The starting design is a nanobody modelled against a bacterial GIY-YIG domain-containing protein.

Target: MFFYVYILLSLKNGSLYIGFTTDLRKRFKQHNNGESEATKSFRPYTLIHYEAFLSEKDAKNREEYLKSGYGRRTIKKLLQNYLK

Starting nanobody: QWQLVESGGGLVQAGGSLRLSCTASGFSISPFILAWYRQTAGNEREWVAFITPSGDTYYAKSVKGRFTISRDNAKNTVYLQMNSLKPEDTAVYYCATHRFDVETMKLRSYWGQGTPVTVSS

Backbone model:
């Protein structure tokens, strides 16, 4: 069983949302169906990055890091060639 | 030089169907999401549908079950099949792609010129 940390990009305003789930396809659909208060106002979203972990603790630690100010630099590096 | 050109709009009676096409030039659509938006007079553009590079599709609630988005990367083209059309679907339809500039952390959007669709009762 994998634990996923993912990054969504709002196509409405360009904001990023970082989240955690055990079922990536289901959770992505929930966001775009308006089932999350955090994301419903800036739909639609596209999935631009995800990481899979066998350890829930490692995934939660990664989520916290990516939400931090230092995580912003990591996100910039992860996406530098895809979104250029 | 990135261009998107829509076609296939026109006048159609309620209950009818139309297929919109959007062809890209100056870039390959393959790694990008493609989306359809529509705009009625005096209102903001509203999202209609988008399709991911892997082919997953997503729809606004108002069109789900009636509209189908698809892509043909070999033809550099995205389509919107619109069935069971209603007068409230009357709008100018735009195709778009979006590019996130990681240096500025800003979204850049590329739009076609639009293709008008009128659904008469």

Numbering runs sequentially along each chain, not by an antibody scheme. The binder's I33 (CDR1), W47 (framework), F50 and Y58 (both CDR2) cover target F28 and P44 to T46. CDR3 lies across a leucine-rich surface that includes target L9, L11, L16, L79 and L83. All structures and verdicts on binding here come from computation, not measurement.

Q: Binder P31 has no steady contact, and Y58 rests on target F28. What does P31G/Y58D do?

A: Predicted affinity falls, so the starting sequence remains the working design. No reliable pose emerges. Glycine may loosen CDR1, or removing the ring may leave target F28 uncovered.

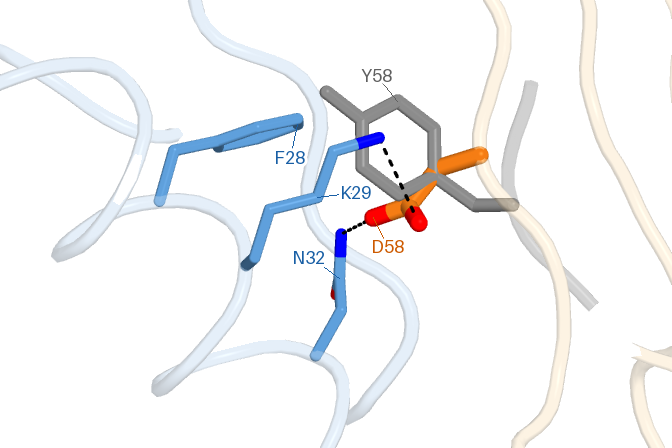
Y58D near target F28, K29 and N32, with the old side chain gray, the new one orange and target residues blue. These views use one predicted model apiece and draw its polar contacts as dashes; the description keeps to bonds found in a majority of the models.

Q: In CDR3, E103 grazes target K76 and T104 has no steady partner. How does E103R/T104R fare?

A: It ranks higher and becomes the working design. R103 forms a backbone hydrogen bond with target K76, and binder F100 gains target Y82. Removing a negative charge near a lysine is not an obvious gain, so a shift in the loop may be responsible.

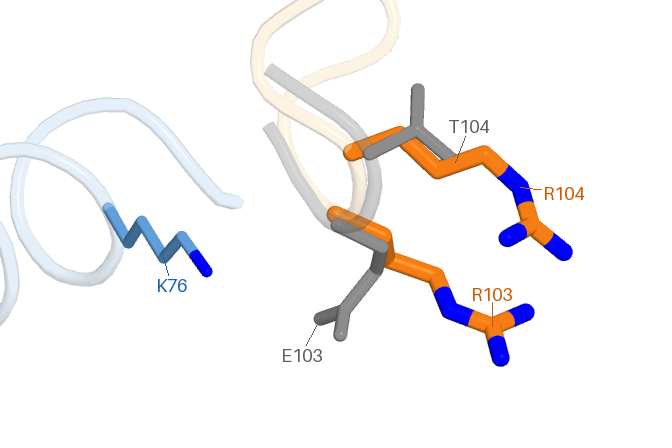
E103R/T104R beside target K76.

Q: Binder V102 contacts target K76 and L79, while M105 lies against target L16 and K76. What follows from V102D/M105Y?

A: Predicted affinity decreases sharply, and the variant is dropped. Its placement is uncertain. Aspartate may be costly beside a leucine, and a rigid tyrosine may not fit where flexible methionine does.

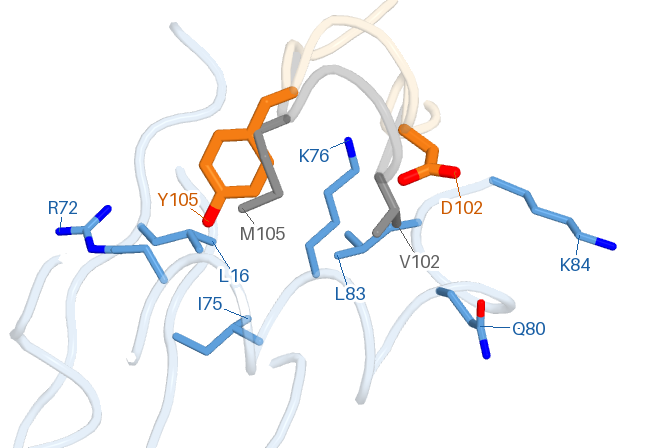
V102D/M105Y with target residues including L16, R72, K76 and Q80.

Q: H98, in CDR3, touches target L11. What happens when it changes alongside the same methionine, in H98T/M105Y?

A: This variant ranks far lower and is set aside. There is no dependable pose, but threonine may be too short to reach the leucine, and the tyrosine is again suspect.

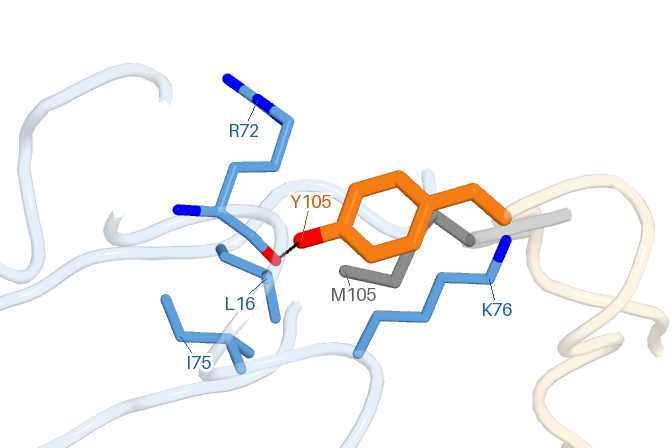
M105Y among target L16, R72, I75 and K76.

Q: Binder I33 sits against target T46, and M105 against target L16 and K76. How does I33W/M105Y compare?

A: It is predicted to diminish binding greatly, and the working design stands. No convincing pose is found. Three poor variants share M105Y, which suggests the ring is unwelcome, though it is never tested alone and tryptophan could also crowd the interface.

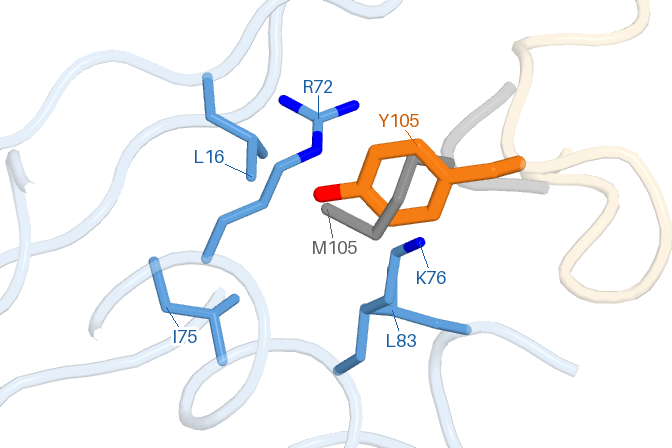
M105Y with target L16, R72, I75, K76 and L83.

Q: Binder Y58 covers target F28, and L107 in CDR3 meets target L11 and G14. What about Y58L/L107V?

A: Predicted affinity falls steeply, so neither substitution is kept. The binder cannot be placed reliably. Both replacements are hydrophobic but smaller, and may leave gaps.

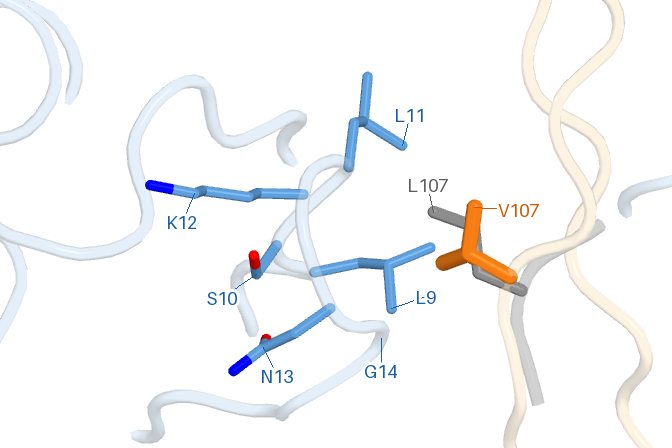
L107V beside the target stretch from L9 to G14.

Q: In CDR2, D56 has no steady contact, while Y58 lies on target F28. What is the effect of D56F/Y58D?

A: Predicted affinity rises, and both substitutions are carried forward. F56 takes over target F28, and D58 hydrogen-bonds to target N32. Binder I33 and P53 also gain target L83, and V102 gains target Q80. Y58D ranked lower when paired with P31G, so it may be useful only when another ring covers F28, although the glycine could explain that earlier loss.

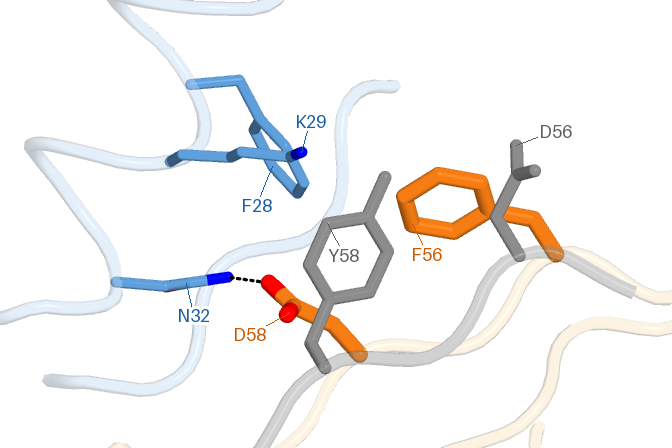
D56F/Y58D with target F28, K29 and N32.

Q: Binder F32 brushes target L83, and F50 nestles among target L11, P44, Y45 and T46. Where does F32L/F50E rank?

A: Far lower, leaving the working design as it is. No trustworthy pose results. Burying glutamate's charge in a largely nonpolar site is a plausible cause, though F32L may contribute.

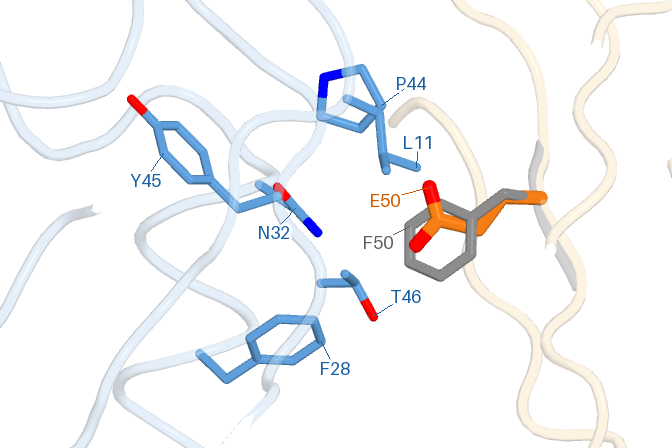
F50E laid onto the earlier design's pose, near target L11, F28 and P44 to T46.

Q: Binder P31 now lightly touches target L83 and K84. What does P31W do alone?

A: Predicted affinity decreases greatly, so proline stays. The tryptophan finds no steady partner, binder I33 and P53 lose target L83, and V102 loses target Q80. Proline may hold CDR1 in a shape that supports nearby packing.

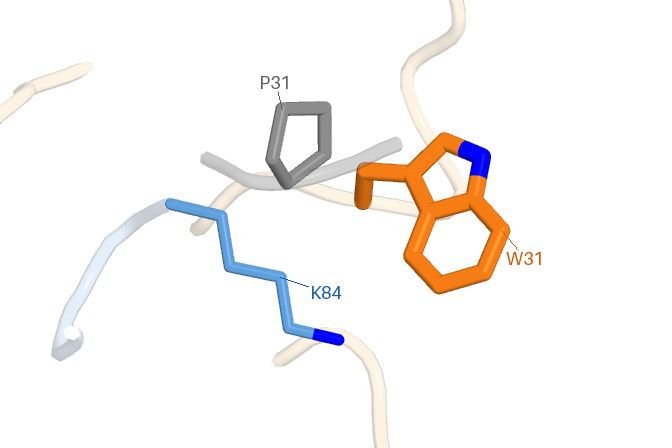
P31W near target K84.

Q: Binder F50 contacts target L11 and P44 to T46, and L107 contacts target L11 and G14. How does F50H/L107F fare?

A: It ranks far lower and is discarded. With the pose unresolved, either could be responsible: histidine is more polar than phenylalanine, and a ring at 107 may be too bulky against the target's backbone.

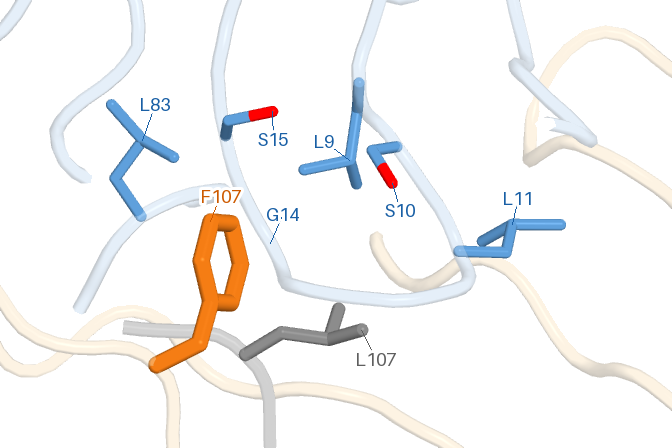
L107F with target residues including L9, L11, G14 and L83.

Q: What if that same binder phenylalanine, lying on target L11 and P44 to T46, changes alone through F50W?

A: The substitution is predicted to diminish binding severely and is not kept. No reliable pose is obtained. Being aromatic is apparently not enough, and the larger ring probably overfills the site.

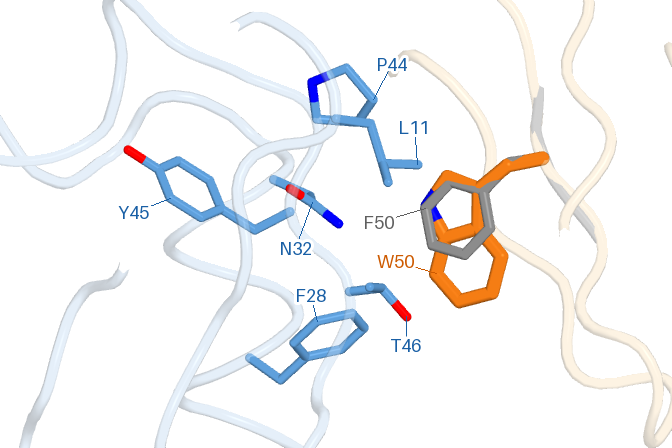
F50W laid onto the earlier design's pose, beside target L11, F28 and P44 to T46.

Q: Binder P31 skims target L83 and K84, while V102 rests on target K76, L79 and Q80. What comes of P31Y/V102Q?

A: Predicted affinity falls a long way, and the working design is unchanged. The pose is uncertain. Losing proline may again disturb CDR1, and polar glutamine may suit target L79 less well than valine does.

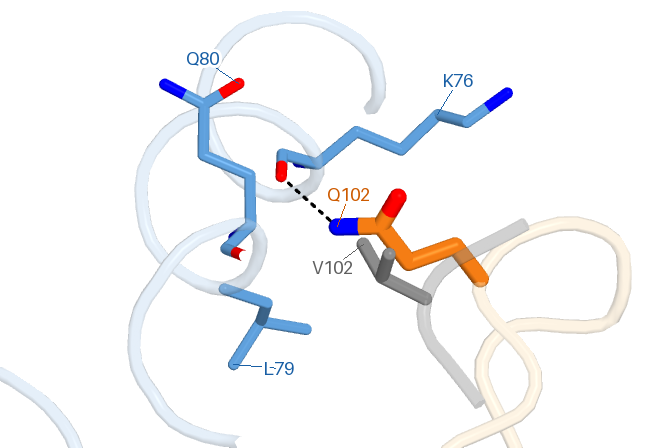
V102Q beside target K76, L79 and Q80.

Q: In CDR3, R99 just reaches target L83, and F100 presses against target L9, Y82 and L83. How does R99S/F100N compare?

A: It ranks far lower and is dropped. S99 has no steady contact, and N100 keeps only target Y82. Binder I33 and P53 lose target L83, and V102 loses target L79. A small polar side chain at 100 probably cannot anchor the loop among the leucines.

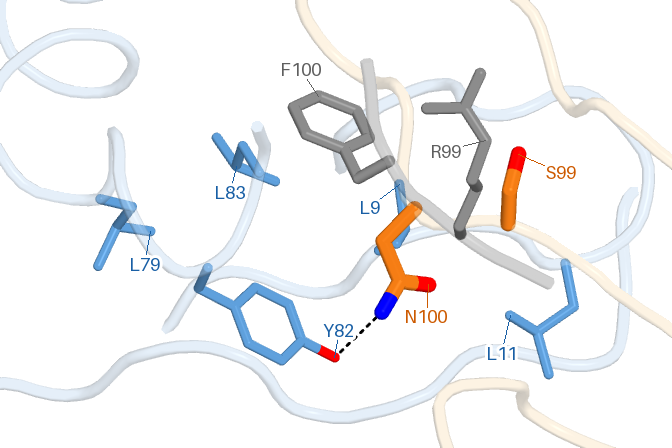
R99S/F100N with target L9, L11, L79, Y82 and L83.

Q: Binder F56 lies on target F28, and R103 now only grazes target K76. What does F56Y/R103L do?

A: Predicted affinity decreases sharply, so neither is adopted. Y56 still meets target F28, and L103 makes a backbone hydrogen bond to target K76. Binder R99 gains target K84, while P53 loses target L83. These modest shifts do not explain so large a loss.

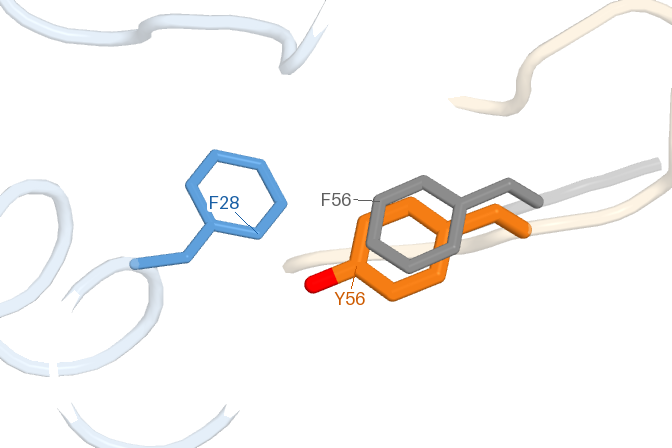
F56Y against target F28.

Q: R108, in CDR3, has no steady contact with the target. What happens with R108Y?

A: It is predicted to boost binding and joins the working design. Y108 has no steady contact either, but binder R99 gains a hydrogen bond to the backbone of target L83, while V102 loses target Q80. The benefit seems indirect, perhaps through the shape of the loop.

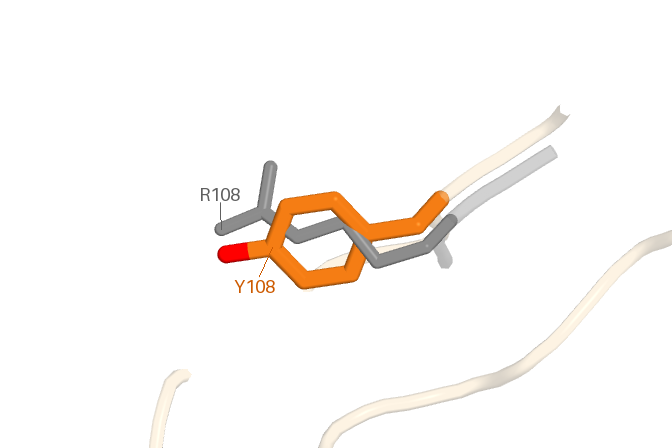
R108Y, with no target residue close enough to be drawn.

Q: Binder F100 now contacts target L9, L16 and Y82, and M105 contacts target L16, R72 and K76. Where does F100Y/M105L rank?

A: About level, so the working design stays. Y100 keeps the same partners, and L105 holds target R72 and K76 but not L16. An aromatic ring and a nonaromatic hydrophobic chain appear to preserve most of the fit.

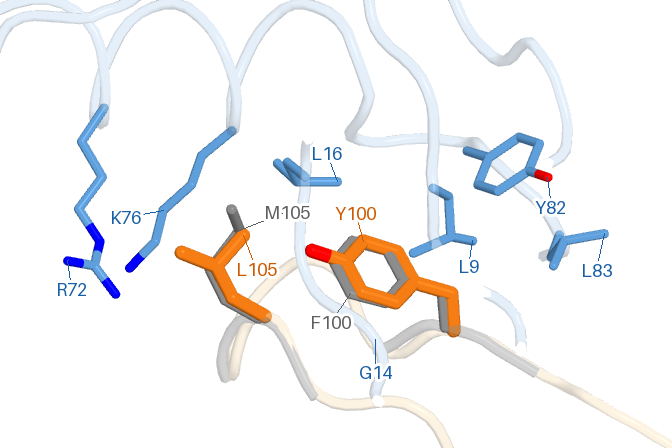
F100Y/M105L with target residues including L9, L16, R72, K76 and Y82.

The best design overall carries D56F/Y58D/E103R/T104R/R108Y. It ranks far higher than the start, and its interface is predicted with confidence.

Final nanobody: QWQLVESGGGLVQAGGSLRLSCTASGFSISPFILAWYRQTAGNEREWVAFITPSGFTDYAKSVKGRFTISRDNAKNTVYLQMNSLKPEDTAVYYCATHRFDVRRMKLYSYWGQGTPVTVSS

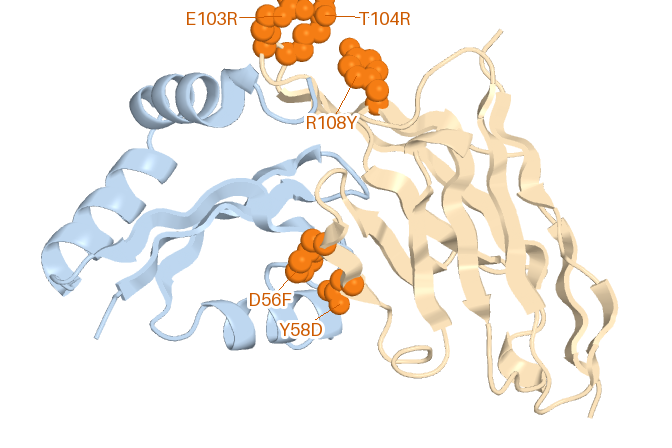
The final complex, with the target pale blue, the binder pale orange and side chains that differ from the start as orange spheres.

Against this target, the predictions favor closely fitted hydrophobic side chains. In CDR2, they favor phenylalanine at 50 against target L11 and P44 to T46, and phenylalanine at 56 on target F28 paired with aspartate at 58 for target N32. In CDR3, they favor an aromatic ring at 100 for target L9, L16 and Y82, valine at 102 for target K76 and L79, methionine or possibly leucine at 105, and leucine at 107 for target L11 and G14. Binder I33 and H98 add packing on target L11. From the framework, W47 covers target P44 and E44 forms a salt bridge with target K12.

Residues with little direct contact also seem to matter: the predictions favor keeping binder P31, the R103/R104 pair and Y108. They argue against tryptophan at 31 or 50. Less certainly, since these come only in pairs, they also disfavor polar replacements at 50 and 102, asparagine at 100, tyrosine at 105 and a change of size at 107.